# Nanobody variants against a Streptomyces CSD domain-containing protein

The target was a CSD domain-containing protein from Streptomyces.

Target sequence: MDGRSKGFVHSFNRAGGYGFVVPLGSEEQIWFSAEDIEGEDRALSEGQQVSFVLVLGDGRFEAKELRA

Starting nanobody, numbered sequentially along the chain: QVQLVESGGGLVQPGGSLRLSCVASGFTFNPDTGIISGWFRQAPGKEREGLSRIISGGGGSTSYSDSVKGRFTISRDNAKNTVYLQMNSLKPEDTAVYYCARADIDLTTGAVAIYWGQGTQVTVSS

Predicted starting complex, target first:
């Protein structure tokens, strides 16, 4: 069972293929890879609301399965 | 208010074992909350490294980093609100400050609260 979190895209670095989301209820910026954005575009815009699965990654919490 | 307190660190010889505990205090039980708990460590001059995680509810799925897989075991005692890290076959490179972390996910709204412990030192030296 996957609990989904919600948040807003803080930033997306298109050239680097990564970004950060800020979850509802937290000020912590959560890293994500562009490869984990669902859909064919593999891109998100600053301020866009997304849902995602929060996981423990390498040294930080990370977001996966991001959906806009 | 949830507070995470680590304990069980200390000095140990190579090949030895330690068991770390992470007690969640001030926690109010809420069945509509998903909980992800895990352990990180940071050695001097290195980036923080994720070691293991355990998810509450849904069968308690666990995972491990390659650097500790087979040597470390994460576990949970729900009655004590405690998450453990059993560390076996310790090596000098396991020397670090160990942190527990917890994310509480409101399963109704998707909101997240994230908590970090203050850390406990583990030193593996002969």
């Amino acid at each position: 069972m996957d609990g989904r979190s919600k948040g807003f895209v803080h930033s997306f670095n298109r050239a680097g293929g990564y970004g950060f989301v800020v979850p509802l209820g937290s000020e912590e910026q959560i890293w994500f890879s562009a490869e984990d954005i669902e859909g064919e575009d593999r891109a998100l815009s600053e301020g866009q609301q997304v849902s995602f699965v929060l996981v423990l990654g390498d040294g930080r919490f990370e977001a996966k399965e991001l959906r806009a | 208010q949830v507070q995470l307190v680590e304990s069980g660190g200390g000095l140990v010889q190579p090949g030895g074992s330690l068991r770390l505990s992470c007690v969640a205090s001030g926690f109010t039980f809420n069945p509509d909350t998903g909980i992800i708990s895990g352990w990180f460590r940071q050695a001097p001059g290195k980036e923080r490294e994720g070691l293991s995680r355990i998810i509450s509810g849904g069968g308690g799925s666990t995972s491990y980093s390659d650097s500790v897989k087979g040597r470390f075991t994460i576990s949970r005692d729900n009655a004590k609100n405690t998450v453990y890290l059993q560390m076996n076959s310790l090596k000098p490179e396991d020397t670090a400050v160990y942190y527990c972390a917890r994310a509480d996910i409101d399963l109704t709204t998707g909101a997240v609260a994230i908590y970090w412990g203050q850390g406990t030192q583990v030193t593996v030296s002969s």

All structures and binding outcomes were computed predictions, not laboratory measurements.

## Candidate 1: R53Q

In the starting binder, R53 of CDR2 rested against target L56. With glutamine there, the candidate ranked better and became the current lead. Q53 kept the contact and added a hydrogen bond to the backbone of L56. A shorter, neutral amide probably suited this spot because it could reach the backbone without placing a charge beside the leucine.

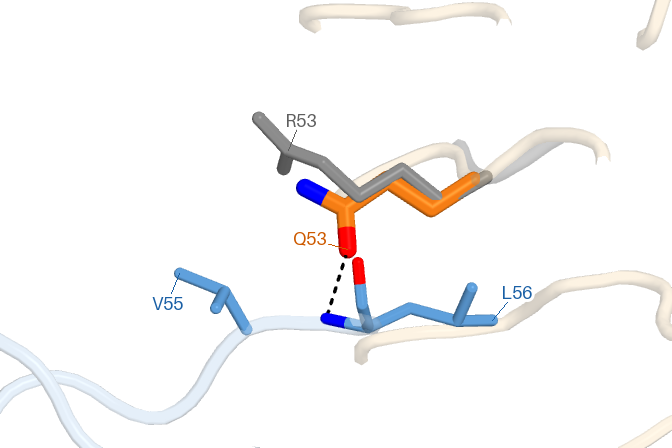
R53Q beside target V55 and L56, with the old side chain gray, the new one orange and target residues blue. These views use one predicted model apiece and draw its polar contacts as dashes; the text goes by what most predictions agree on, which may be fewer bonds.

## Candidate 2: A111G

This replacement removed the CDR3 methyl group that lay against target L24. It was predicted to be harmless but offered no gain, so A111 stayed. Glycine only grazed L24, suggesting that the methyl contact contributed little.

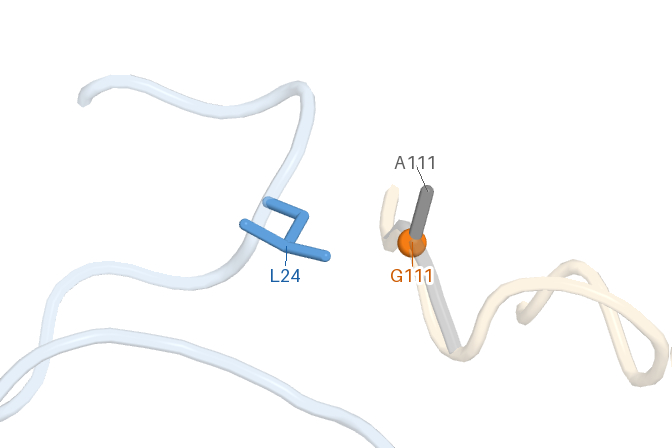
A111G beside target L24.

## Candidate 3: G34Q

Binder G34, in CDR1, had only a faint contact with target M1. Predicted binding was stronger with glutamine, which joined Q53 in the current lead. Q34 formed a hydrogen bond to the backbone of target G3, apparently spanning a gap that glycine could not.

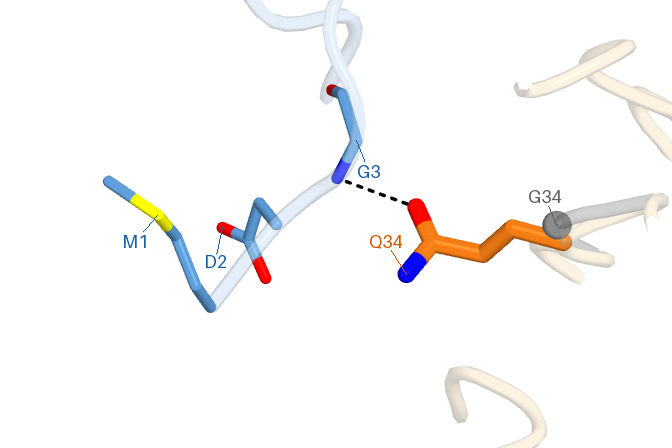
G34Q near target M1, D2 and G3.

## Candidate 4: I114W

I114 in the binder's CDR3 sat against target E28 and F61. The tryptophan candidate ranked far worse and was dropped. No reliable bound arrangement emerged, so its contacts could not be read. The indole may have been too large for the space that isoleucine filled.

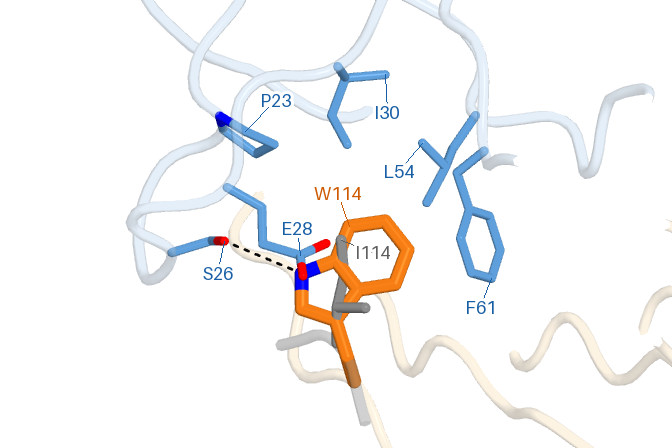
I114W with target P23, S26, E28, I30, L54 and F61.

## Candidate 5: R102K

Lysine replaced a CDR3 arginine that only brushed target F61. Predicted binding was essentially unchanged, and the current lead kept R102. K102 was just as marginal to the interface, which probably explained why exchanging one long, positive side chain for another mattered little.

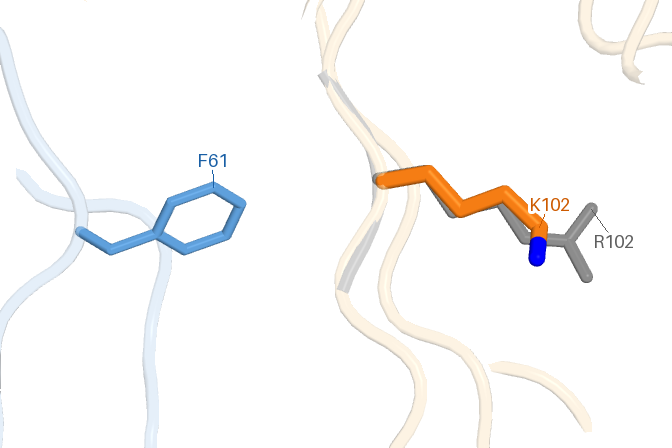
R102K near target F61.

## Candidate 6: V112E

Binder V112, in CDR3, leaned on target P23 and made backbone-to-backbone hydrogen bonds with L24 and S26. Glutamate was predicted to be highly damaging and was not kept.

E112 retained the P23 contact and the L24 bond and gained a hydrogen bond to target S5. The S26 bond disappeared, as did a backbone bond that the current lead made between binder G50 and target D58. Partly burying a carboxylate beside proline likely cost more than the new bond returned.

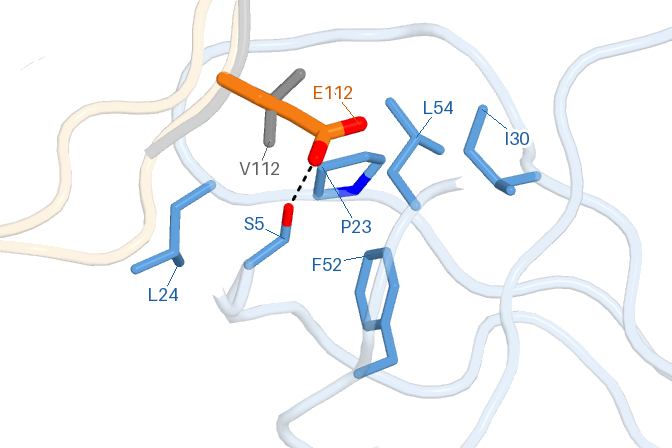
V112E with target S5, P23, L24, I30, F52 and L54.

## Candidate 7: I55F

In CDR2, binder I55 made only glancing contact with target D2. Phenylalanine gave much weaker predicted binding, so isoleucine remained. F55 scarcely reached target L54, and the bond between binder G50 and target D58 was lost. The rigid ring may have shifted the neighboring structure, although its sparse contacts did not explain so large a drop.

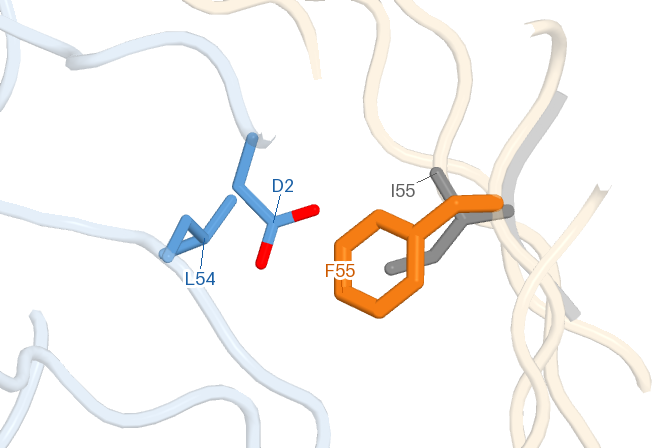
I55F near target D2 and L54.

## Candidate 8: G38D

Aspartate replaced a CDR1 glycine that lay just within reach of target L56. The candidate ranked worse and was set aside.

D38 pressed against target L56 and F61, and binder V112 gained a contact with target L54. However, binder W116 lost target F61, and binder G50 lost its bond to target D58. The likely problem was a negative charge inserted against a hydrophobic patch, with no partner to compensate for lost hydration.

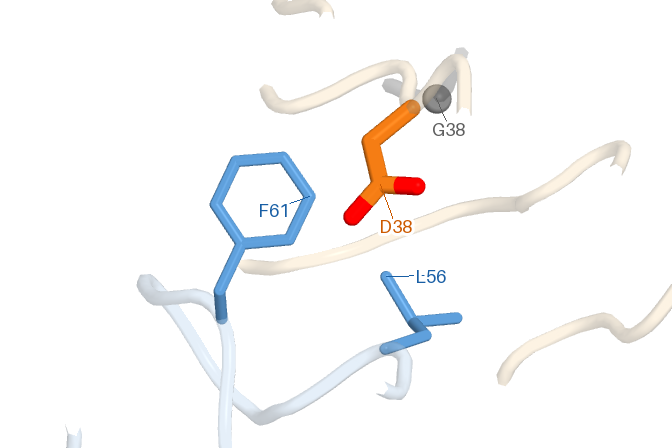
G38D beside target L56 and F61.

## Candidate 9: Q34D

Binder Q34, hydrogen-bonded to the backbone of target G3, was changed to aspartate. This was expected to reduce affinity, and glutamine stayed. D34 still bonded to G3, so the contacts alone did not account for the result. The shorter reach, or a negative charge near target D2, may have been unfavorable.

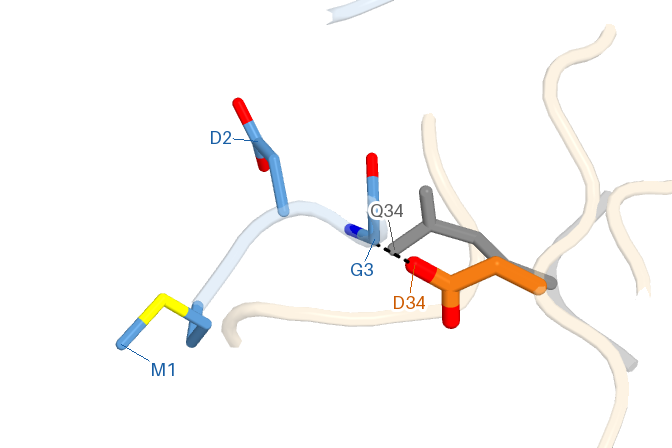
Q34D near target M1, D2 and G3.

## Candidate 10: I105R

I105 in the binder's CDR3 made a nonpolar contact with target L54. Arginine was predicted to be harmful and was not carried forward. R105 lay against target G3 and hydrogen-bonded to the backbones of G3 and L54. Those bonds apparently did not make up for giving up hydrophobic contact with the leucine and drawing a charged group out of water.

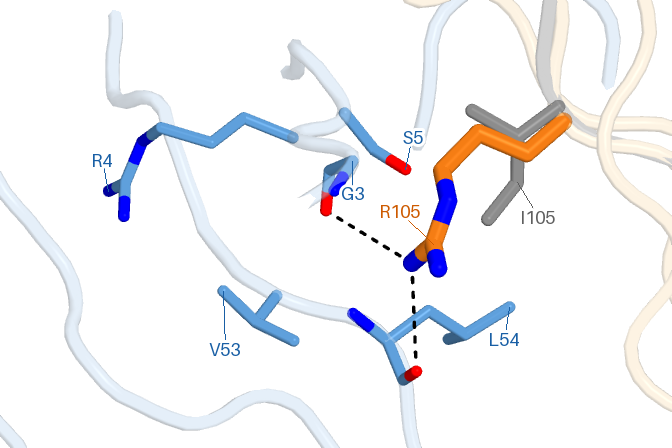
I105R with target G3, R4, S5, V53 and L54.

## Candidate 11: G110D

Binder G110, in CDR3, shared a backbone hydrogen bond with target K6. With aspartate, the design ranked far worse, leaving the current lead unchanged.

D110 kept that bond, contacted target S5 and K6, and formed a salt bridge with K6, while binder I105 lost target L54. These mostly favorable-looking contacts did not explain the large decline. The loop may have needed a backbone conformation that glycine adopts more easily.

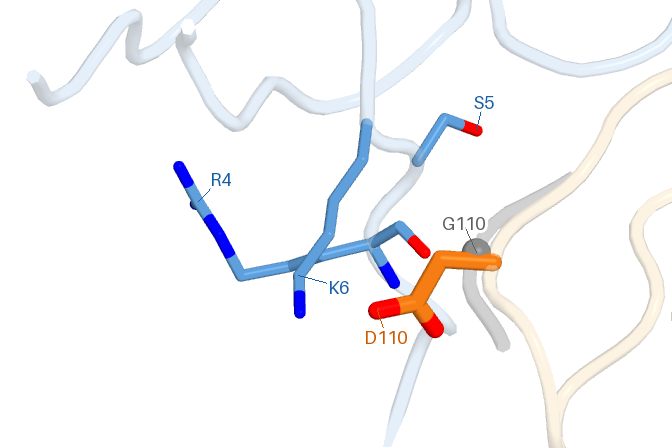
G110D beside target R4, S5 and K6.

## Candidate 12: A101S

Serine added a hydroxyl to a CDR3 alanine resting on target F61. Predicted binding was weaker, and A101 was retained. S101 still met F61, but binder W116 no longer did. A polar group probably fitted poorly in the nonpolar cluster around that ring.

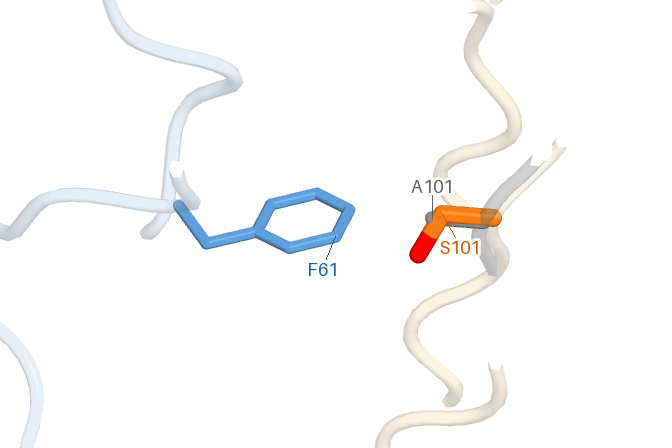
A101S beside target F61.

## Candidate 13: I36L

Binder I36, in CDR1, contacted target L54. Its replacement by leucine was expected to enhance affinity, and L36 entered the current lead alongside Q34 and Q53. It kept L54 and also reached target V55 and F61. Moving the branch point farther from the backbone seemed to fit the same hydrophobic volume more closely to the target's strands.

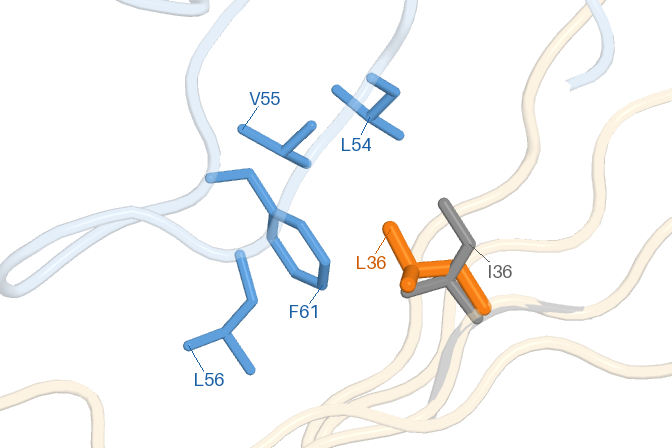
I36L with target L54, V55, L56 and F61.

## Candidate 14: A103I

A103 in the binder's CDR3 sat against target F61. Isoleucine was predicted to be very harmful, so alanine stayed.

I103 touched both target L54 and F61, and binder F40 also gained F61. Meanwhile, binder I105 lost target L54 and binder L107 lost target G3. The extra bulk may have wedged the adjoining stretch of CDR3 away from the surface.

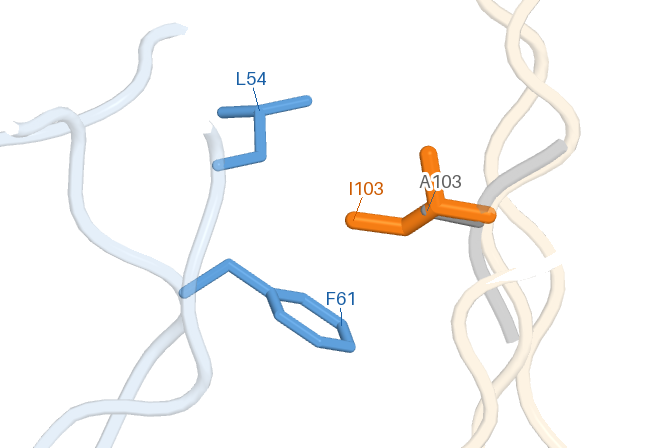
A103I beside target L54 and F61.

## Candidate 15: Q34L

Leucine took the place of the CDR1 glutamine bonded to the backbone of target G3. The candidate ranked worse than the current lead and was discarded. L34 could make no side-chain hydrogen bond and only skimmed G3. Together with the glycine and aspartate results, this suggested a preference for a long, polar, uncharged side chain.

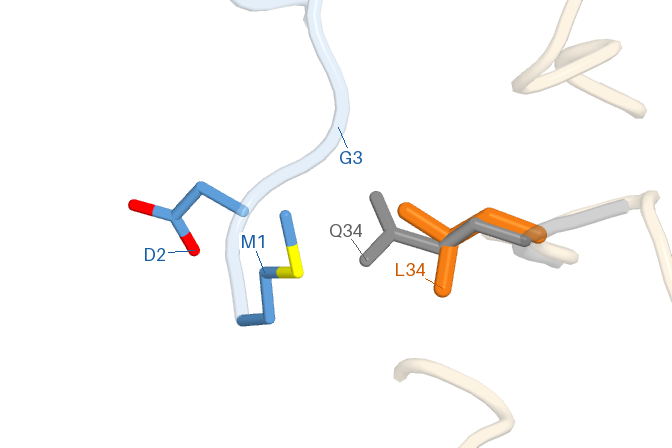
Q34L near target M1, D2 and G3.

## Candidate 16: I55N

Binder I55, still at the fringe of target D2, was replaced by asparagine. The change was predicted to be tolerated, with no advantage, and the current lead stood. N55 likewise hardly met D2, and the contact between binder I105 and target L54 vanished without evident cost. Given the phenylalanine result, size or shape seemed to matter more than polarity at position 55.

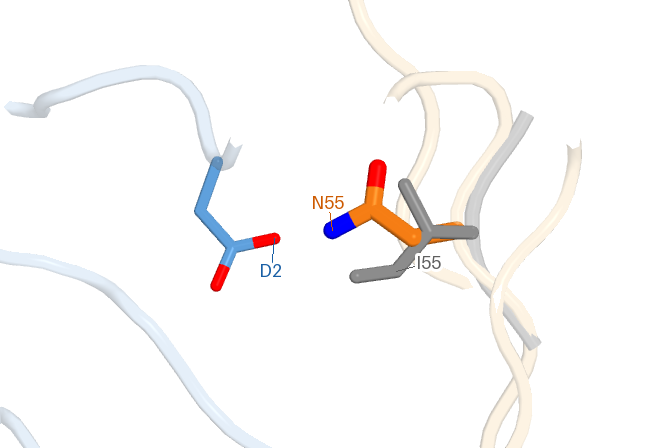
I55N near target D2.

## Final design: G34Q, I36L and R53Q

The best design was candidate 13, which carried G34Q, I36L and R53Q. It ranked far better than the start, and its interface was predicted with moderate confidence.

Final sequence: QVQLVESGGGLVQPGGSLRLSCVASGFTFNPDTQILSGWFRQAPGKEREGLSQIISGGGGSTSYSDSVKGRFTISRDNAKNTVYLQMNSLKPEDTAVYYCARADIDLTTGAVAIYWGQGTQVTVSS

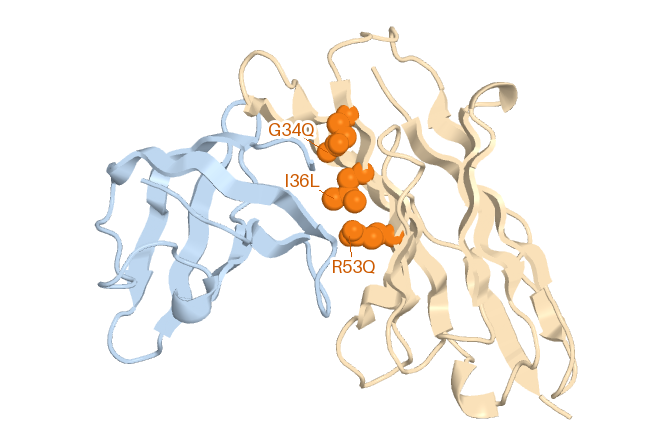
The final complex, with the target pale blue, the binder pale orange and the side chains changed by G34Q, I36L and R53Q as orange spheres.

## What the predictions favored

The predictions favored closely fitted nonpolar side chains over the target's L54, V55, L56 and F61 patch. On the binder, that meant leucine at 36, small alanines at 101 and 103, and isoleucines at 105 and 114. Framework F40 and W116 also covered this patch, and R48 bonded to the backbone of target G59, though these three were never varied.

Around the patch, neutral glutamines at binder positions 34 and 53 were preferred, bonding to the backbones of target G3 and L56. CDR3 made backbone bonds to target K6 and L24 through G110 and V112, where glycine and a compact hydrophobic residue each far outranked an acidic replacement. Binder positions 55, 102 and 111 tolerated asparagine, lysine and glycine, respectively.

The predictions argued against extra bulk at binder positions 55, 103 and 114, acidic residues at 34, 38, 110 and 112, leucine at 34, a hydroxyl at 101 and arginine at 105. Several weaker-ranking candidates gained hydrogen bonds, nonpolar contacts or a salt bridge, so an added contact appeared to help only when the side chain's size and polarity also suited its surroundings.